Client: The target is the CheW-like domain-containing protein from Ferroacidibacillus organovorans.

Target sequence: MEKVVLFRVGAERFAVPVDRVQSIERIPELTLVPYAPTFVKGMTSLRGQIVPVIDLSERFSYESTSSEHERRMLVVLTRDEWVGLLVDAAQDVIEVQDGARQPAPRVGLSLRREFLLGVIRQNEQLIMMLDLDALFTDEEKDAVRSGMEMVQ

Starting nanobody: QVQLQESGGGLVQAGGSLRLSCAASGRTFSNYNMGWFRQAPGKEREFVAAVDWDDGSTYNADSVKGRFTISRDNAKNTVSLQMNSLKPEDTAVYYCAAMLGSSRSERLAAYWGQGTQVTVSS

A model of the two together, with the target as the first chain:
């Protein structure tokens, strides 16, 4: 059975695989990354690694709907590196039931489907399965990497 | 498949000590804080102690601070809880857990053991 971490961005529920999540932290102090895309809020040091931190509500153009004390940083492993994801709430860890995972529909979602691996319909909830490897374009990765090197 | 197995529970007199162990198998837990929760009869499960897998930082609930010591043996992939100066109110089922967050919320525990009973007689 696949286990996923549930979290909220804006009014929408998202999931990522448990084995892609390193930790869930309070939002730390961030160092600005020069010339990075605006959804990159900065960088931070976690367990000896410097990771870029992105605001998923800004990445997805959602309005944030939580108080600051509910917001968290999910530290996730992408194909290339560790990344911090700012989310409006970290909610639960659940097992995905057989048959609950479906392909992302071509229409009817507020989020573009290239950010999604699919959807999960379970417990009367619709949950968007986030594709962690699709969060940055190659150009955005280069800009973030270059900006982080300028600070170090 | 990830498995957590507790051992070391039992009956002990107030003021005594016990040492709980939790053996983890199936994969490394480098992305997890390992720890202990407990549930007394008629009460909600509560956080007891945790240790960060990578840097060894430890966290204790106020109710056990100074009496319980959590430790981890990376070579054996085990986490242990040394419980000293035990009190009747420490009576509970103790669960080993692997947690994703730095919070003490059980909702973010990805894996649980089956539990081991600790009974402290007066």

Consultant: All structures and outcomes here are computed rather than measured, so every statement about binding is a prediction from a modeled interface.

Client: The first trial is Asn31Phe/Asp52Tyr/Arg107Asp, numbering sequentially along each chain. What do those residues touch?

Consultant: The binder's Asn31, in CDR1, rests on target Gln22, and Asp52, in CDR2, forms a salt bridge with target Arg47. Arg107, in CDR3, pairs with target Asp92 and hydrogen bonds to the backbone of Gln91 and Val93.

Predicted affinity decreases sharply, and no reliable pose emerges. Removing both salt bridges while placing a negative charge near Asp92 is a plausible cause, though the mutations cannot be judged separately.

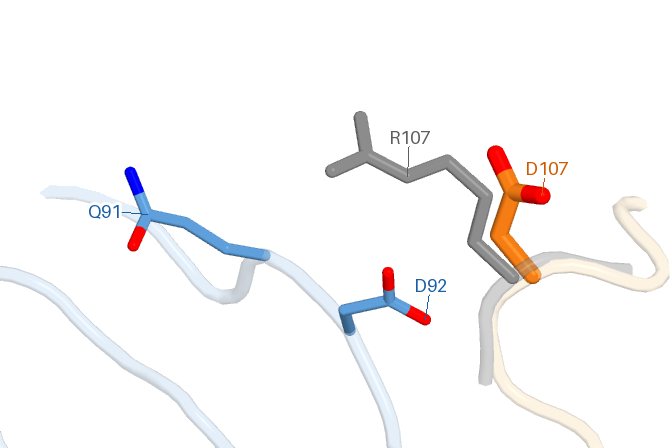
Arg107Asp near target Gln91 and Asp92, with the old side chain gray, the new one orange and target residues blue. In every panel, a dashed line is a polar contact in that particular model; some don't hold up in repeat predictions, and the text doesn't count them.

Client: What about Asn31Glu/Ser103Ile/Leu108Tyr, again from the starting design?

Consultant: Asn31 lies against target Gln22. In CDR3, Ser103 has no stable contact, while Leu108 packs against target Ile24 and Asp92.

This brings a large increase in predicted affinity, and the variant becomes the current lead. Ile103 lies across target Glu25, Arg26 and Arg72. Tyr108 packs against Ile24 and Ala90 and hydrogen bonds to the Ala90 backbone, whereas Glu31 finds no steady partner. The backbone bond from binder Ser102 shifts from target Ile24 to Glu25, and binder Asp54 loses its salt bridge with target Arg47. The added CDR3 packing probably outweighs that loss, since even charged side chains have hydrocarbon stems that isoleucine can cover.

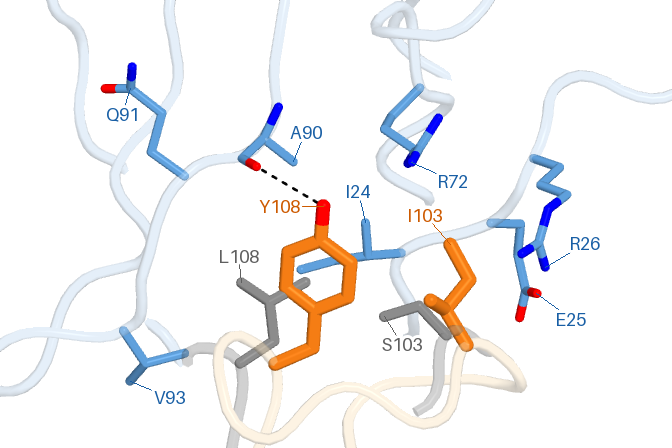
Leu108Tyr and Ser103Ile with target Ile24, Glu25, Arg26, Arg72 and Ala90.

Client: How does Ser102Asn/Tyr108Thr compare with that lead?

Consultant: Ser102 hydrogen bonds to target Glu25, including through its own backbone, and Tyr108 holds Ile24 and Ala90. With both replaced, predicted affinity decreases greatly and the binder's placement becomes uncertain. Threonine is probably too short to replace the ring, and asparagine may not suit the geometry at Glu25.

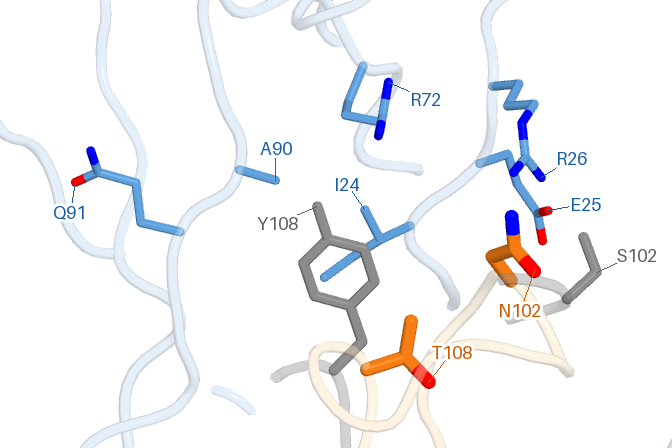
Tyr108Thr and Ser102Asn laid onto the earlier pose, near target Ile24, Glu25 and Ala90.

Client: And Leu100Phe/Gly101Lys, also in CDR3?

Consultant: Leu100 packs against target Val18 and Ile24 and shares a backbone hydrogen bond with Ile24. Gly101 just grazes the target strand from Gln22 to Glu25.

The model predicts a steep decrease in affinity and gives no dependable pose. Both replacements add bulk where the chains run close together, so crowding is a reasonable guess.

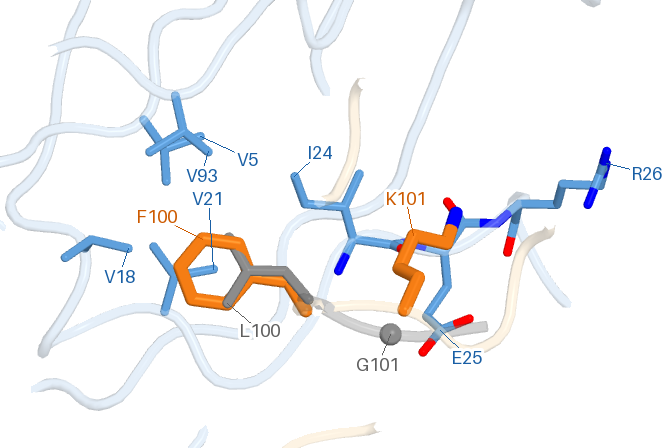
Leu100Phe and Gly101Lys laid onto the earlier pose, near target Val18, Val21, Ile24 and Glu25.

Client: What happens with Trp53Ala?

Consultant: Trp53, in CDR2, leans on target Arg47. Predicted affinity decreases when it is replaced. Ala53 makes no lasting contact, and binder Ile103 loses its packing on target Arg72, although binder Asp54 regains its salt bridge with Arg47. An aromatic face suits arginine's flat, charged end, and the restored bridge apparently cannot compensate.

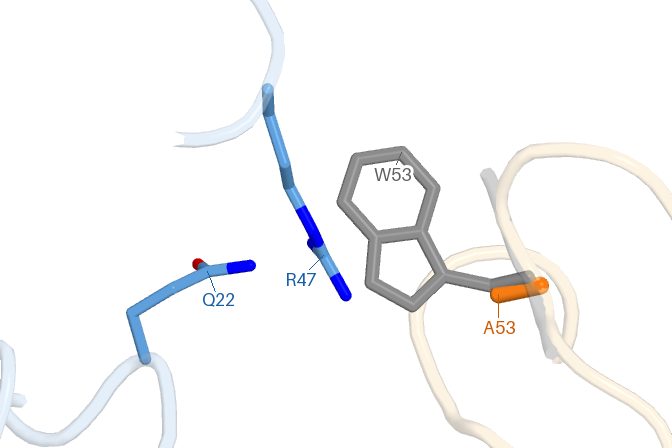
Trp53Ala beside target Gln22 and Arg47.

Client: What do you expect from Ile103Phe/Arg107Lys?

Consultant: In the current lead, Ile103 covers target Glu25, Arg26 and Arg72, and Arg107 shares a backbone hydrogen bond with Val93.

The result is a large decrease in predicted affinity. Phe103 keeps Arg26 and Arg72 but loses Glu25, and Lys107 bonds to the Ala90 backbone instead of Val93. Binder Glu31 gains a backbone bond to target Gln22, but Ser102 loses its bonds to Glu25, and Tyr108 its bond to Ala90. One or both mutations seem to pull CDR3 out of alignment.

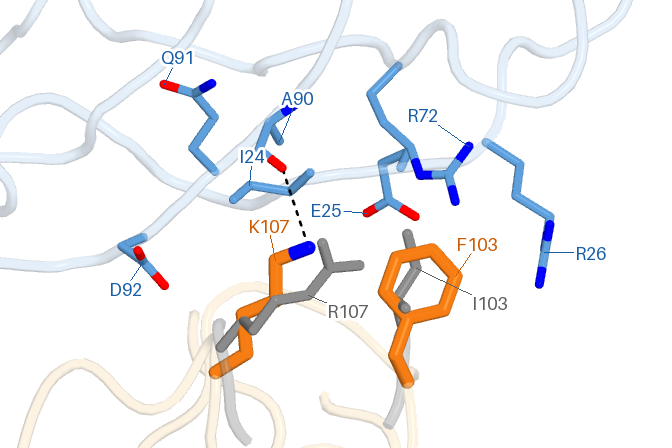
Ile103Phe and Arg107Lys among target Glu25, Arg26, Arg72 and Ala90.

Client: And Arg107Asn by itself?

Consultant: Arg107's only steady contact in this lead is that backbone bond with target Val93. Here predicted affinity increases, so Asn107 is carried forward. The bond remains and Asn107 adds no other, so the contacts do not explain the gain. Shedding a long, positive side chain in the vicinity of target Arg72 may help.

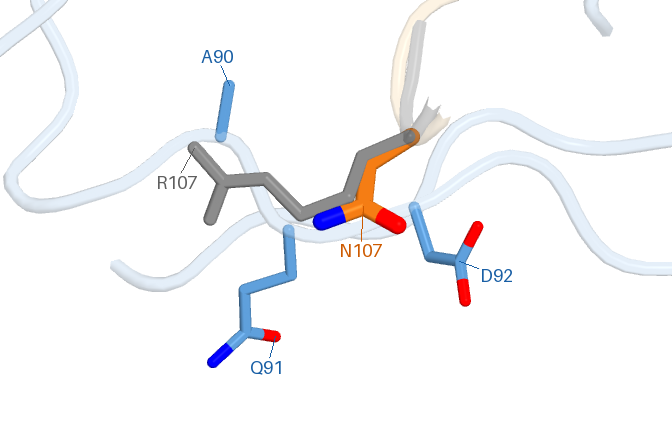
Arg107Asn near target Ala90, Gln91 and Asp92.

Client: Next is Met99Leu/Glu106Ala. Where do those sit?

Consultant: Both are in CDR3, and neither consistently touches the target. The pair increases predicted affinity and joins the current lead. Leu99 and Ala106 make no steady target contact either. An effect on the loop's shape is possible, but neither the cause nor the responsible mutation is established.

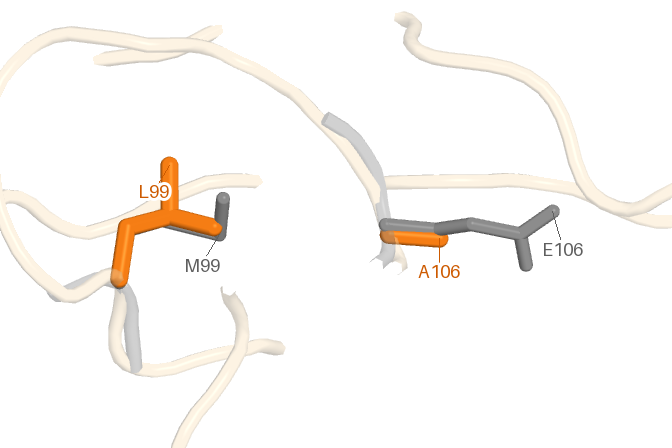
Met99Leu and Glu106Ala, with no target residue close enough to be drawn.

Client: What does Ile103Ser/Tyr108Leu do?

Consultant: It restores two starting residues. Ile103 spans target Glu25, Arg26 and Arg72. Tyr108 packs against Ile24 and Ala90, and now hydrogen bonds to Arg72 as well as the Ala90 backbone.

Predicted affinity decreases substantially. Ser103 only brushes Ile24, and Leu108 packs against Ile24, Ala90 and Asp92 without either hydrogen bond. Binder Ser102 also loses its backbone bond to Glu25. The loop probably suffers from losing packing and polar anchors together.

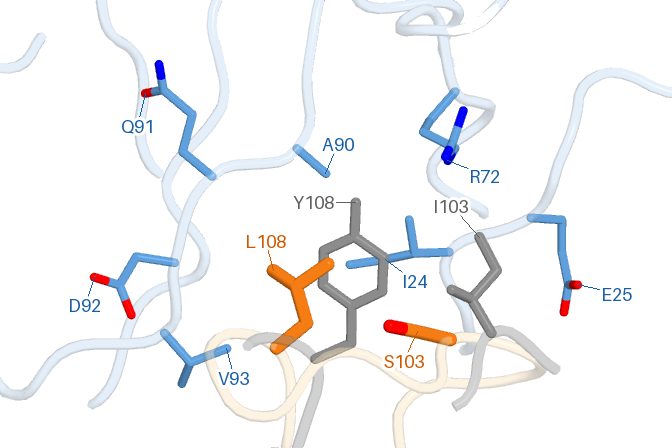
Tyr108Leu and Ile103Ser with target Ile24, Glu25, Arg72, Ala90 and Asp92.

Client: What if Tyr108Leu is made alone?

Consultant: That replaces the same ring and its bonds to target Arg72 and Ala90, while keeping Ile103. There is a decrease in predicted affinity, smaller than for the pair.

Leu108 again touches Ile24, Ala90 and Asp92. Binder Ile103 gains contact with Ile24 and Asn107 bonds to the Gln91 backbone, while Glu31 loses a backbone bond it had to target Arg47. Tyrosine's advantage likely comes from combining packing with a hydroxyl, and comparing these two trials suggests that Ile103 contributes in its own right.

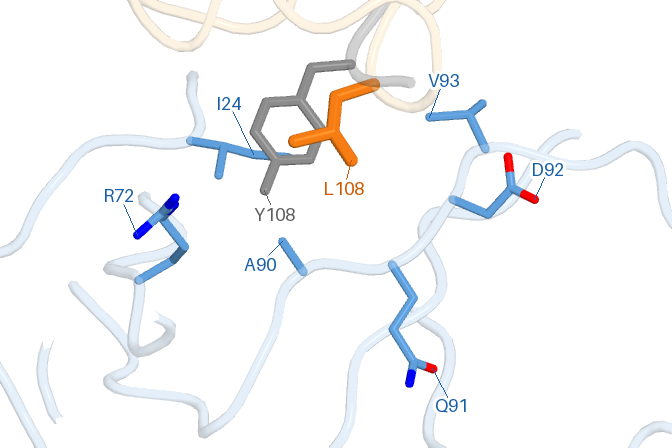
Tyr108Leu near target Ile24, Arg72, Ala90 and Asp92.

Client: How about Ile103Gln/Tyr108Val?

Consultant: These again replace the binder's contacts with target Glu25, Arg26 and Arg72, and with Ile24 and Ala90. A large decrease in affinity is predicted, with no convincing pose. Glutamine is more polar than isoleucine, and valine lacks tyrosine's reach and hydroxyl, so both patches may be poorly covered.

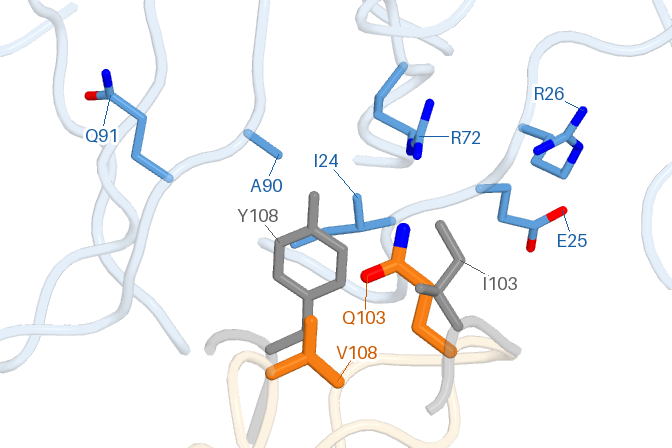
Tyr108Val and Ile103Gln with target Ile24, Glu25, Arg26, Arg72 and Ala90.

Client: What is the prediction for Gly101Thr?

Consultant: Gly101 makes only glancing contact with target Gln22 through Glu25. Replacing it decreases predicted affinity dramatically, and the model cannot settle on a pose. This single mutation suggests that glycine lets the loop lie tightly against the strand, or permits a backbone shape that threonine resists.

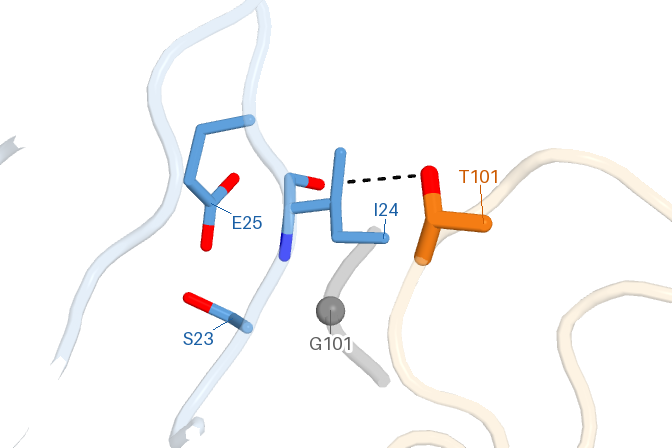
Gly101Thr beside target Ser23, Ile24 and Glu25.

Client: And Leu100Met/Gly101Asp/Asn107Gln?

Consultant: Leu100 now packs against target Val21 and Ile24, keeping its backbone bond to Ile24. Gly101 skims the same strand, and Asn107 bonds to the Val93 backbone.

Predicted affinity decreases heavily, leaving no trustworthy pose. Losing the glycine could be enough, as with threonine, so this says little about Met100 or Gln107.

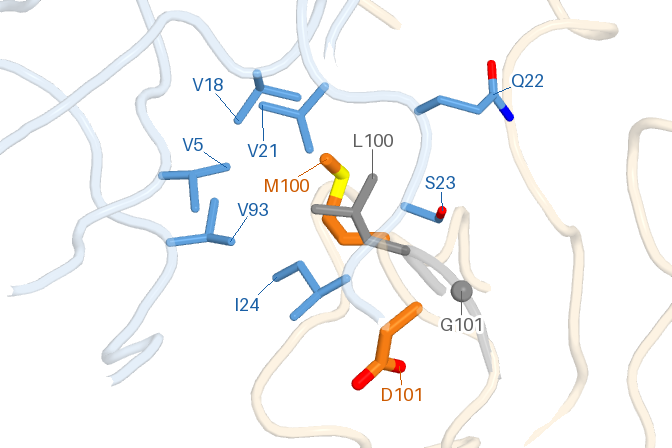
Leu100Met and Gly101Asp near target Val18, Val21, Ser23 and Ile24.

Client: What about Leu100Val/Tyr108Val/Ala110Phe?

Consultant: Leu100 and Tyr108 both press on target Ile24, with Val21 and Ala90 as their other respective packing partners. Ala110, also in CDR3, hydrogen bonds through its backbone to target Lys3.

The combination greatly decreases predicted affinity, and the pose is unresolved. Two shorter side chains may leave gaps around Ile24, while phenylalanine could crowd Lys3.

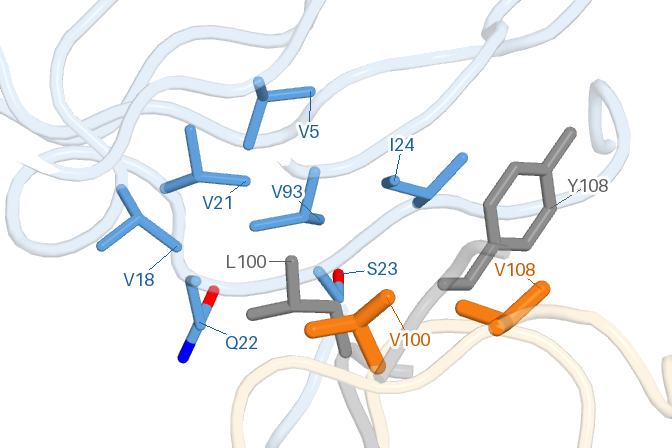
Leu100Val and Tyr108Val laid onto the earlier pose, near target Val18, Val21, Ile24 and Val93.

Client: How does Arg27Tyr/Asn33Asp/Asn107Arg fare?

Consultant: Arg27 and Asn33, in CDR1, have no persistent target contact, while Asn107 has its backbone bond with target Val93. Predicted affinity decreases by a wide margin.

Tyr27 and Asp33 find no steady partners either, and Arg107 sits close to the likewise positive target Arg72. Binder Tyr108 loses its bond to Arg72, and Glu31 its backbone bond to target Arg47. Repulsion would fit the earlier gain from Arg107Asn, although the CDR1 mutations may also contribute.

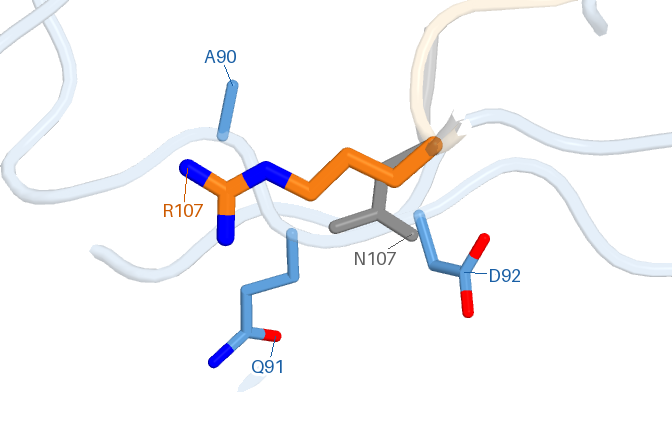
Asn107Arg near target Ala90, Gln91 and Asp92.

Client: Which design comes out best overall?

Consultant: It is the one carrying Asn31Glu/Met99Leu/Ser103Ile/Glu106Ala/Arg107Asn/Leu108Tyr. Its predicted affinity is far above the starting design's, and its interface is modeled with confidence.

Final nanobody: QVQLQESGGGLVQAGGSLRLSCAASGRTFSEYNMGWFRQAPGKEREFVAAVDWDDGSTYNADSVKGRFTISRDNAKNTVSLQMNSLKPEDTAVYYCAALLGSIRSANYAAYWGQGTQVTVSS

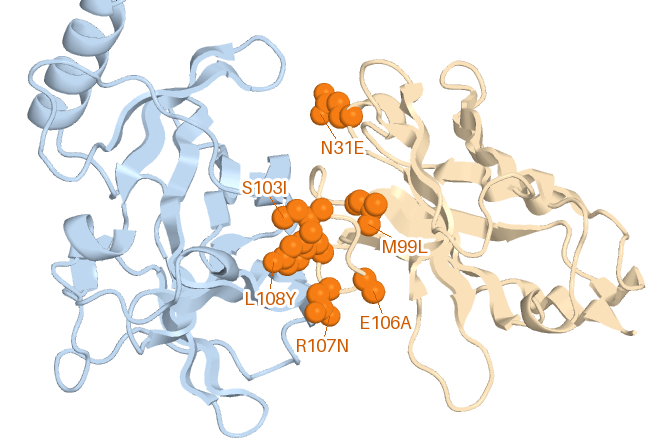
The final complex, with the target pale blue, the binder pale orange and side chains that differ from the start as orange spheres.

Client: So what does this target want from a binder?

Consultant: The predictions favor a CDR3 lying closely along the target strand around Ile24. Binder position 100 suits a leucine against Val21 and Ile24, followed by glycine at 101 and a small hydrogen-bonding serine at 102 for Glu25. Position 103 favors a branched hydrophobic side chain, isoleucine, across Glu25, Arg26 and Arg72. At 108, tyrosine supplies both packing and hydrogen bonds to Ala90 and Arg72.

Neutral asparagine is preferred to arginine at binder position 107, whose backbone bonds to target Val93, as that of Ala110 does to Lys3. Outside CDR3, aromatic Trp53 and the Glu31 backbone engage target Arg47. Leu99 and Ala106 are favored as a pair, for reasons the contacts leave open.

The predictions argue against adding a side chain at 101, shrinking 53 or 108, making 103 polar, or bringing positive charge close to target Arg72. The preferences at 100 and 102 are less certain, because those residues change only alongside others.